How do you grip a patch of protein that is both greasy and charged? The site in question, on a bacterial DUF1499 domain-containing protein, offers leucine, isoleucine and phenylalanine side chains with several arginines close by. A binder has to cover the hydrocarbon while leaving those positive charges with either water or a polar partner.

The target sequence is: MTLPPCPSSATNCVSTEATERCHAVAPFLLARAAAWPAIRAAVVALPRTRIVEEGADFLRVECRTILFRFVDDLVIQLRLDRNDLAIRSASRLGHYDFGVNRRRVESLRRRLEARGAIKASA

The starting design, a 79-residue helical minibinder, is: MKKVKDMTLEELLEYVDQLDPAEVQAAFAAGGEHPKFDEYFDIANRLIELLDDPEEVEEIREGMKKYARKRKERAKKNQ

Co-folded model of the target and the binder:
């Protein structure tokens, strides 16, 4: 599946698939073939999350920010053929997320590294 | 109406849940000139006081960093 691009004018969207620095996050490379259950567990453990849609190789959750309770969408697609995850975190409204979407993705990265699900960053 | 500084955490979260997200966005887009900017900044500060989770507190502090200068400049008038 192809994740939708981040809108060019927004500061409230980050993605592994984006090339623009304001939207780009570093790749999530799988450390092991059977990583998906650990990935799912880490995603649902993120604060204030609710699963909206789930398949064998993908997960979409709603996340509410602690400040002002904005609703963000976090989408994760397992890509075994590329040995990675495609990830997008974006707010539904406005242009300003107070850095929350990037922080959420980087918090998820640390959790997945700690579980041995993805390769450690340099 | 109860002032933000006097709210408990439960009252504050309920109050925030009633806010119009588009108006909150507009307040920060206006860079502190919106009539509710100071109230929204006060909400952030009150959450920092009330929350127990250091990661949540840091999320708020980092997110509000660029707006703190504008709030500080406006607060000079309160002397």
């Amino acid at each position: 599946m192809t994740l939708p691009p981040c809108p060019s004018s927004a500061t409230n969207c980050v993605s592994t698939e984006a090339t623009e620095r304001c939207h780009a996050v570093a790749p999530f490379l799988l450390a092991r073939a059977a990583a998906w259950p650990a990935i799912r567990a880490a995603v649902v453990a993120l604060p204030r999350t609710r699963i909206v849609e789930e398949g064998a190789d993908f997960l979409r959750v709603e996340c509410r920010t602690i400040l002002f309770r904005f609703v963000d969408d976090l989408v994760i697609q397992l890509r075994l053929d590329r040995n990675d995850l495609a990830i997008r975190s974006a707010s539904r409204l406005g242009h300003y997320d107070f850095g929350v979407n990037r922080r959420r993705v980087e918090s998820l990265r640390r959790r997945l590294e700690a579980r041995g699900a993805i390769k450690a960053s340099a | 109406m109860k002032k933000v500084k006097d709210m408990t955490l439960e009252e504050l979260l309920e109050y925030v849940d009633q806010l119009d997200p588009a108006e909150v966005q507009a307040a920060f887009a206006a860079g502190g000139e919106h009539p509710k900017f100071d109230e929204y900044f006060d909400i952030a500060n009150r959450l920092i006081e009330l929350l127990d989770d250091p990661e949540e507190v840091e999320e708020i502090r980092e997110g509000m960093k660029k707006y703190a200068r504008k709030r500080k400049e406006r607060a000079k008038k309160n002397q």

Every structure and outcome here is computed, and none is measured in the lab.

At the start, the binder's second and third helices lie against the target's L67, F68, F70, Y96 and F98. Its first helix meets target R69, and its fourth runs past target I66, R48, R103 and R111. Each variant makes one swap in the running best, which begins as the starting design and is replaced only when a variant beats it.

True or false: with D17->Y, the binder no longer binds as well as the running best?

Result: True, it is predicted to bind less well. D17, in the binder's first helix, forms a salt bridge with target R69. Tyrosine replaces that negative charge with a bulky neutral ring. The variant has no reliable pose, so its contacts are unknown.

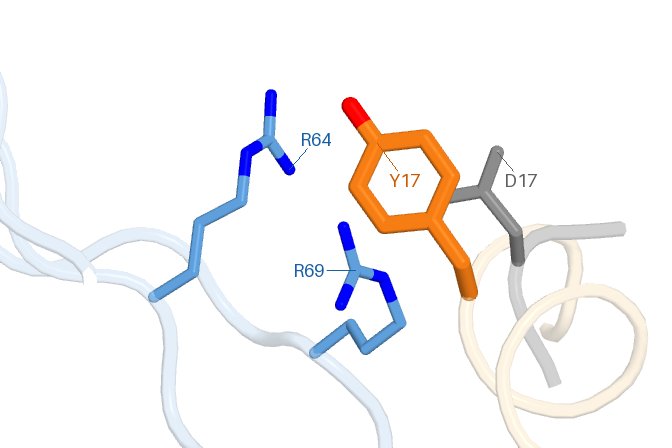
D17->Y laid onto the earlier design's pose near target R64 and R69, with the old side chain gray, the new one orange and target residues blue. Throughout, dashed lines are the polar contacts of just the one model drawn; the discussion ignores those that don't recur across predictions.

Does A44->Y raise, lower or preserve binding?

Result: It lowers predicted binding sharply. The binder's A44, in the third helix, rests its methyl group against target L67. No trustworthy pose emerges with tyrosine, perhaps because the ring is too large for so close an approach.

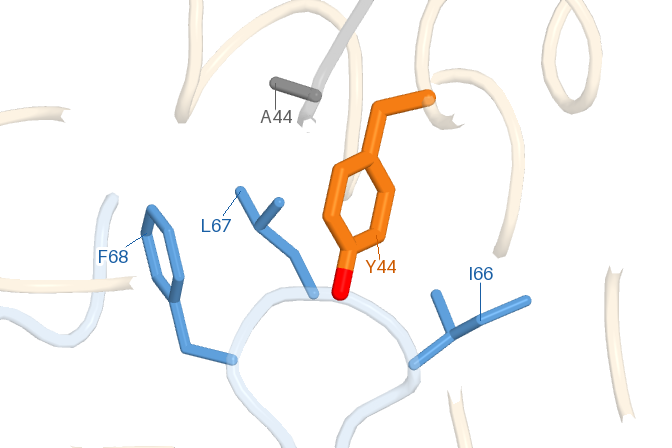
A44->Y with target I66, L67 and F68.

Would D17->S make the binder better?

Result: Probably not; the prediction is worse. Short, uncharged serine only grazes target R69, and binder I43 loses contact with target F68. Both a large and a small neutral replacement fall short, suggesting that the charge at position 17 is what counts.

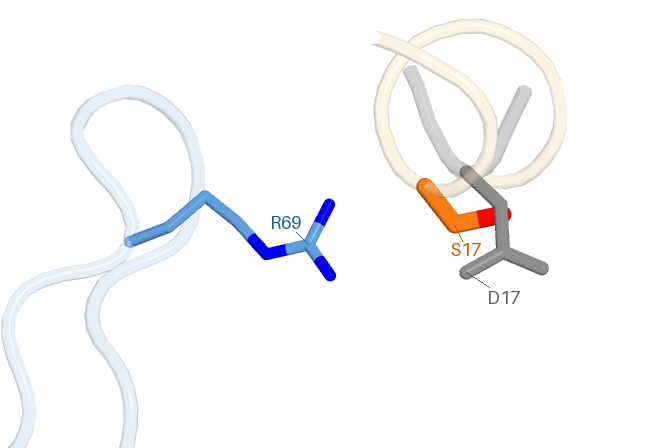
D17->S near target R69, with the old binder laid onto the new pose.

True or false: I60->L leaves the binder with a weaker hold than the running best?

Result: True, and the predicted loss is large. I60, in the binder's fourth helix, nestles against target I66 and L67. Leucine has the same atoms but branches farther from the backbone, and the complex can no longer be placed with confidence. Shape seems to matter here as well as greasiness.

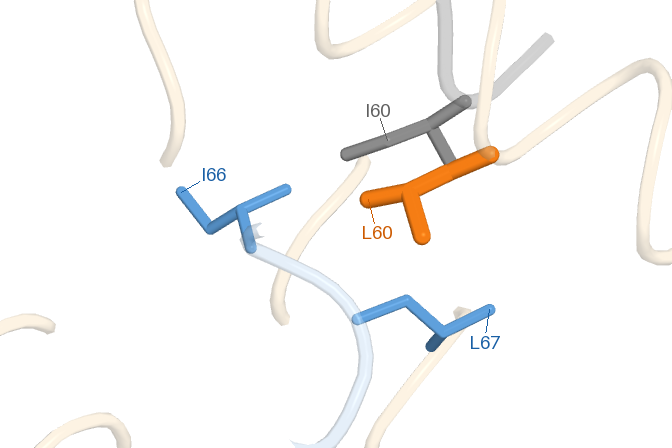
I60->L with target I66 and L67.

Does E56->W strengthen, weaken or preserve binding?

Result: It greatly weakens computed binding. E56, also in the fourth helix, pairs its charge with target R48 and leans on target I66. Tryptophan cannot form that salt bridge and needs much more room. Either could be responsible, and there is no dependable pose to tell them apart.

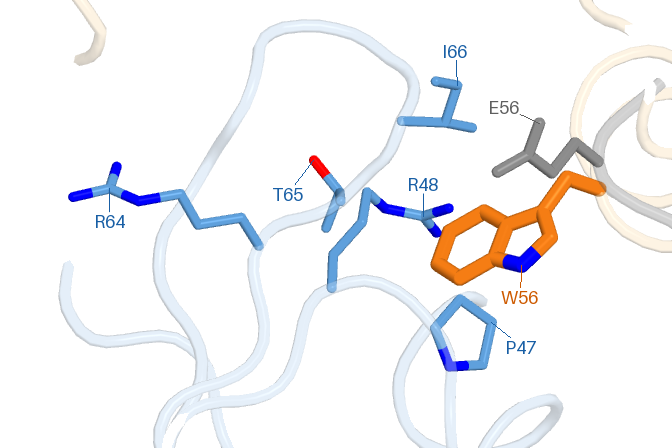
E56->W laid onto the earlier design's pose, near target P47, R48 and I66.

Would Q25->F improve the binder?

Result: Probably, yes; predicted binding improves, and this becomes the running best. In the binder's second helix, Q25 touches target F70, G94 and Y96 and hydrogen bonds to the backbone of target H95 and Y96. Phenylalanine gives up those bonds and sits among target F68, F70 and F98.

The neighbors adjust too. Binder P21, A29 and Y40 gain contacts with target F68, F98 and L67 respectively, while binder V16 and V24 lose target F68, and P21 loses target L93. Joining a cluster of aromatic rings is apparently worth more than the hydrogen bonds, which water can also supply.

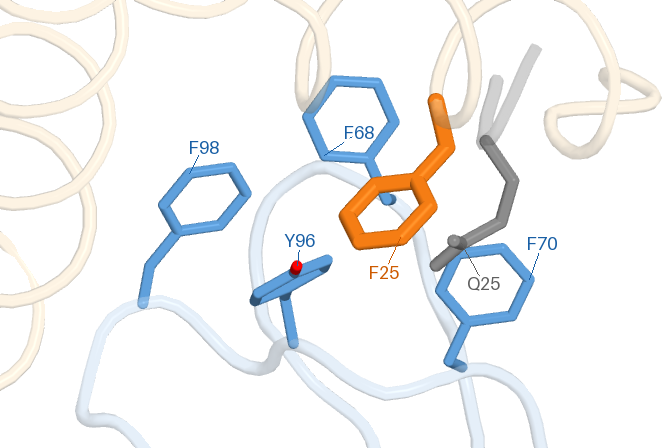
Q25->F with target F68, F70, Y96 and F98, the old binder laid onto the new pose.

True or false: with E55->Q, binding falls below that of the running best?

Result: True, the modelled binding is weaker. In the running best, the fourth helix's E55 hydrogen bonds to target S107 and forms salt bridges with target R110 and R111. Glutamine keeps the hydrogen bond but loses both bridges. Some distant packing also shifts, but with the side chains so alike in shape, charge is the likely cause.

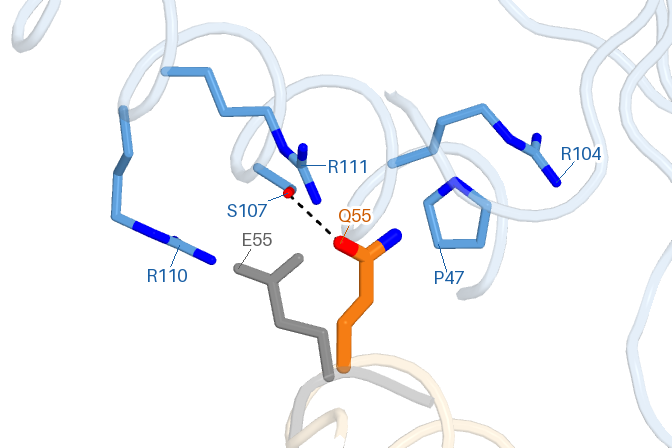
E55->Q with target S107, R110 and R111.

Does V24->I raise, lower or preserve binding?

Result: It lowers predicted binding. V24, in the binder's second helix, only brushes target F68, and isoleucine gets no better purchase. Meanwhile binder P21 loses target F70 and binder I43 loses target L67. The extra carbon may disturb the surrounding fit.

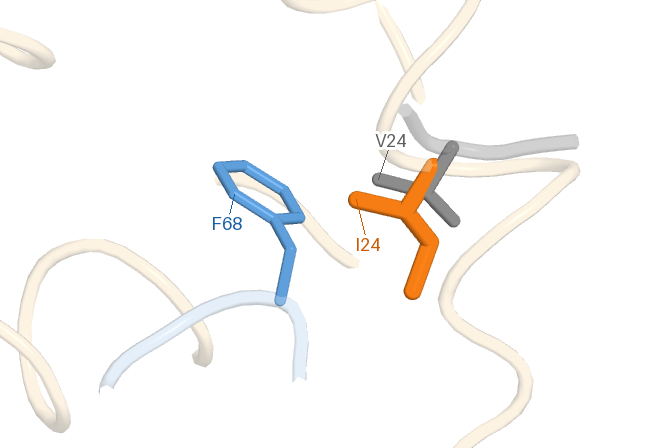
V24->I beside target F68.

Would F28->W make the binder better?

Result: Probably, yes; it is predicted to bind better and takes over as the running best, with F25 retained. The second helix's F28 lies against target F68 and F98. Tryptophan keeps both and also reaches target L67, so its broader double ring plausibly covers more of the hydrophobic patch.

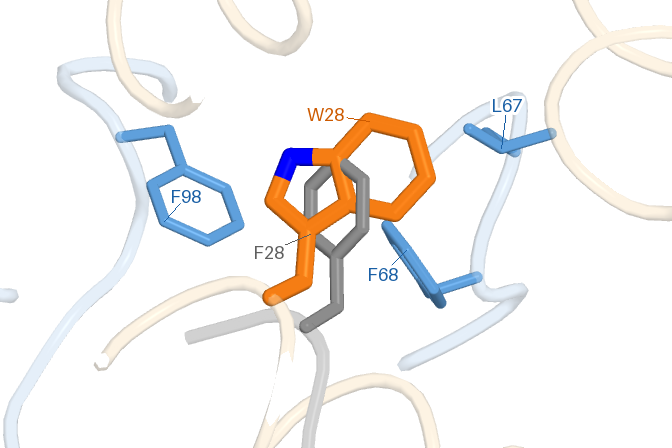
F28->W with target L67, F68 and F98.

True or false: with L13->D, the binder no longer matches the running best?

Result: True, its predicted binding is far worse. L13, in the first helix, makes only glancing contact with target I66 and R69. Aspartate gains a salt bridge to R69, and a few contacts appear elsewhere, but binder P21 loses target F70, and binder W28 and A29 both lose target F98. The leucine may support the binder's own packing, a role a charged group would fill poorly.

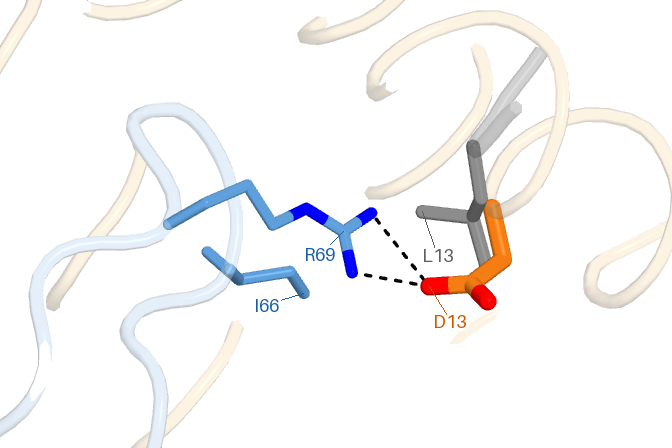
L13->D near target I66 and R69.

Does L13->N strengthen, weaken or preserve binding?

Result: It weakens it in the prediction, though less than aspartate does. Asparagine hydrogen bonds to target R69 and binder E56 gains contact with target I66, but binder A29 again loses target F98. Both polar replacements engage the arginine and still fall behind, which fits a need for a hydrophobic residue here.

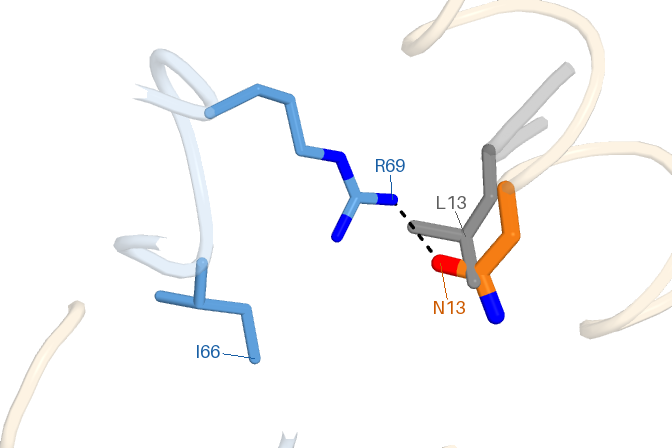
L13->N near target I66 and R69.

Would F25->L improve the binder?

Result: Probably not; computed binding drops. Leucine touches the same target residues as phenylalanine: F68, F70 and F98. Farther away, binder E55 loses its bridge to target R111 and binder E62 loses target R103. A flat ring may fit this aromatic cluster better than a branched chain, and so hold the whole binder in better register.

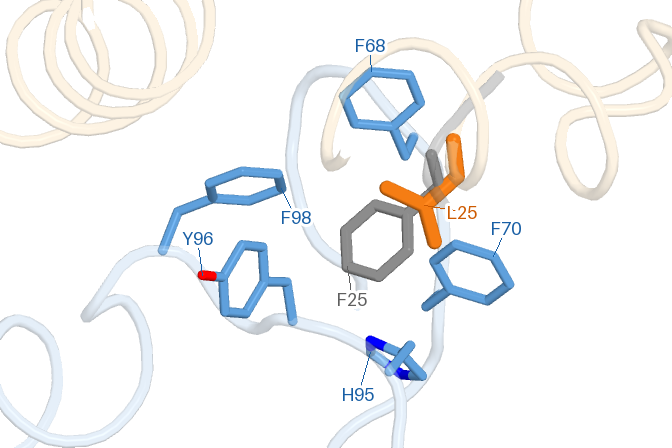
F25->L with target F68, F70 and F98.

True or false: with K66->A, the binder no longer binds as well as the running best?

Result: False; it is predicted to bind better, and A66 joins F25 and W28 in the new running best. The binder's K66, in the fourth helix, touches target F98, and alanine does too, so the contacts don't explain the gain. Alanine's liking for helices could help, as could removing a positive charge near an arginine-rich surface.

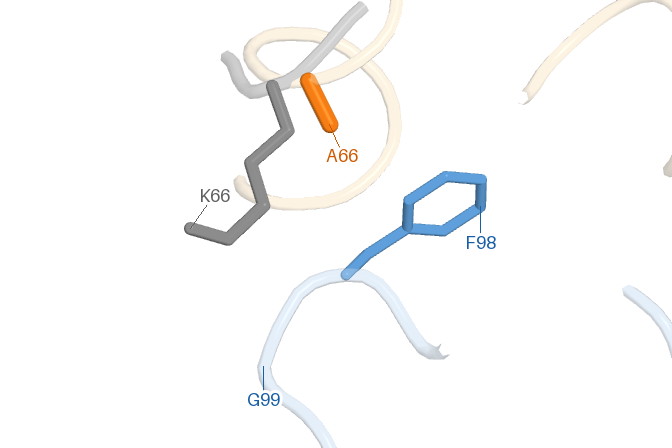
K66->A with target F98 and G99.

Does A44->G raise, lower or preserve binding?

Result: It lowers modelled binding. Without the methyl group, binder position 44 hardly reaches target L67, and glycine also tends to loosen a helix. Taken with the tyrosine variant, this suggests a space that suits a small side chain.

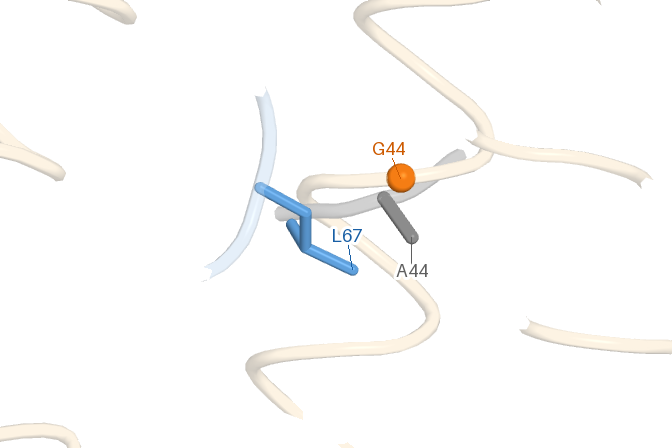
A44->G beside target L67.

Would W28->F make the binder better?

Result: Probably not; restoring the original residue is predicted to weaken binding. In the current running best, W28 contacts target F68 and F98 but no longer L67. Phenylalanine keeps the same pair, while binder D17 loses some packing against target R69. Tryptophan's advantage thus seems to outlast its L67 contact, perhaps because it covers the two target rings more fully.

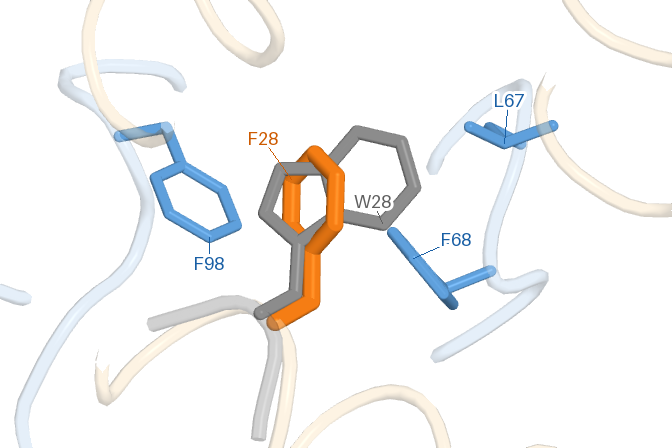
W28->F with target L67, F68 and F98.

True or false: W28->Y leaves the binder behind the running best?

Result: True, predicted binding is weaker. Tyrosine also meets target F68 and F98, and binder K70 gains a contact with target Y96, so the contacts alone don't account for the drop. As with phenylalanine, a single ring may offer too little surface.

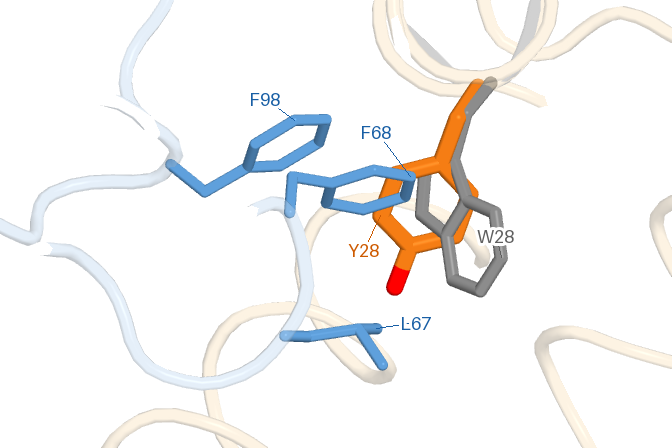
W28->Y with target L67, F68 and F98.

Does L47->E strengthen, weaken or preserve binding?

Result: It severely weakens predicted binding. L47, in the binder's third helix, only skims target I66 and L67 in the running best. Glutamate yields no convincing pose, possibly because a charge is costly in these greasy surroundings.

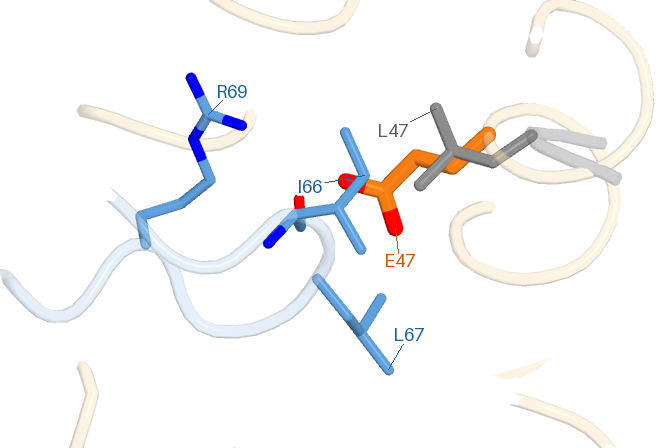
L47->E laid onto the earlier design's pose, near target I66, L67 and R69.

Would L47->V improve the binder?

Result: Probably not; the prediction is far worse. Valine is hydrophobic but shorter, and grazes only target I66. Binder I43 loses target L67, P21 trades target F70 for R69, and F25 picks up target Y96. Since both swaps at position 47 cost so much, leucine's length and shape may brace the helices that form the interface.

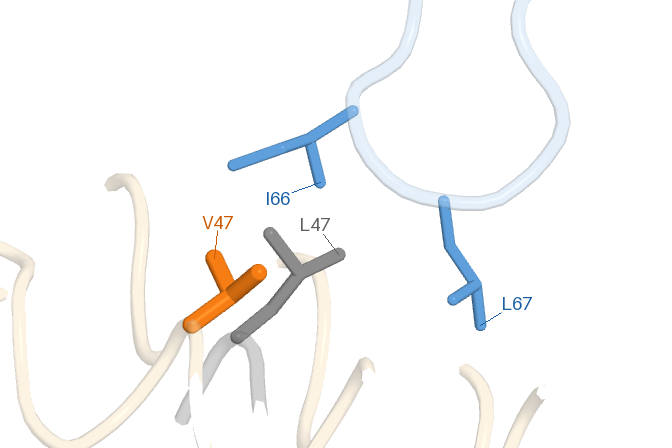
L47->V with target I66 and L67.

The best design overall carries Q25->F + F28->W + K66->A. It is predicted to bind far better than the starting design, with a confidently modelled interface.

Its sequence is: MKKVKDMTLEELLEYVDQLDPAEVFAAWAAGGEHPKFDEYFDIANRLIELLDDPEEVEEIREGMKAYARKRKERAKKNQ

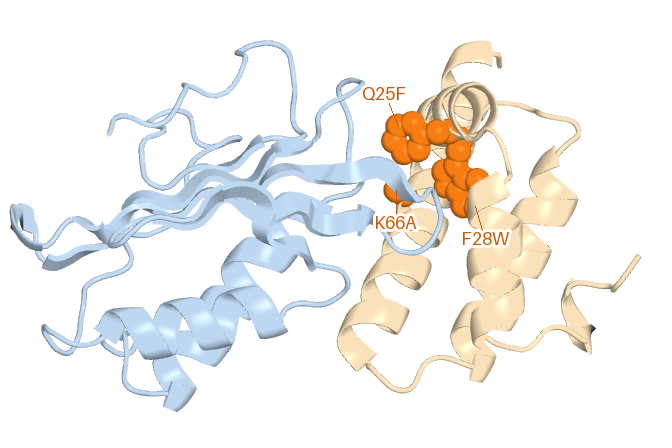
The whole final complex, with the target pale blue, the binder pale orange and the side chains that differ from the start as orange spheres.

So what does this target want? The predictions favor large aromatic side chains against its phenylalanines: binder F25 among target F68, F70 and F98, and binder W28 across F68 and F98. Around target I66 and L67, they favor a precise aliphatic fit, with isoleucine at binder position 60 and alanine at 44. Alanine is also preferred to lysine at binder position 66, beside target F98.

For the target's arginines, the predictions favor acidic partners: binder D17 for R69, E55 for R110 and R111, and E56 for R48. Binder E59 also pairs with R48, though no variant tests it.

They argue against neutralizing binder positions 17, 55 or 56, shrinking the aromatics, or adding bulk at 24 or 44. They also favor keeping binder L13 and L47, which hardly touch the target yet tolerate none of the swaps tried, even one that adds a salt bridge.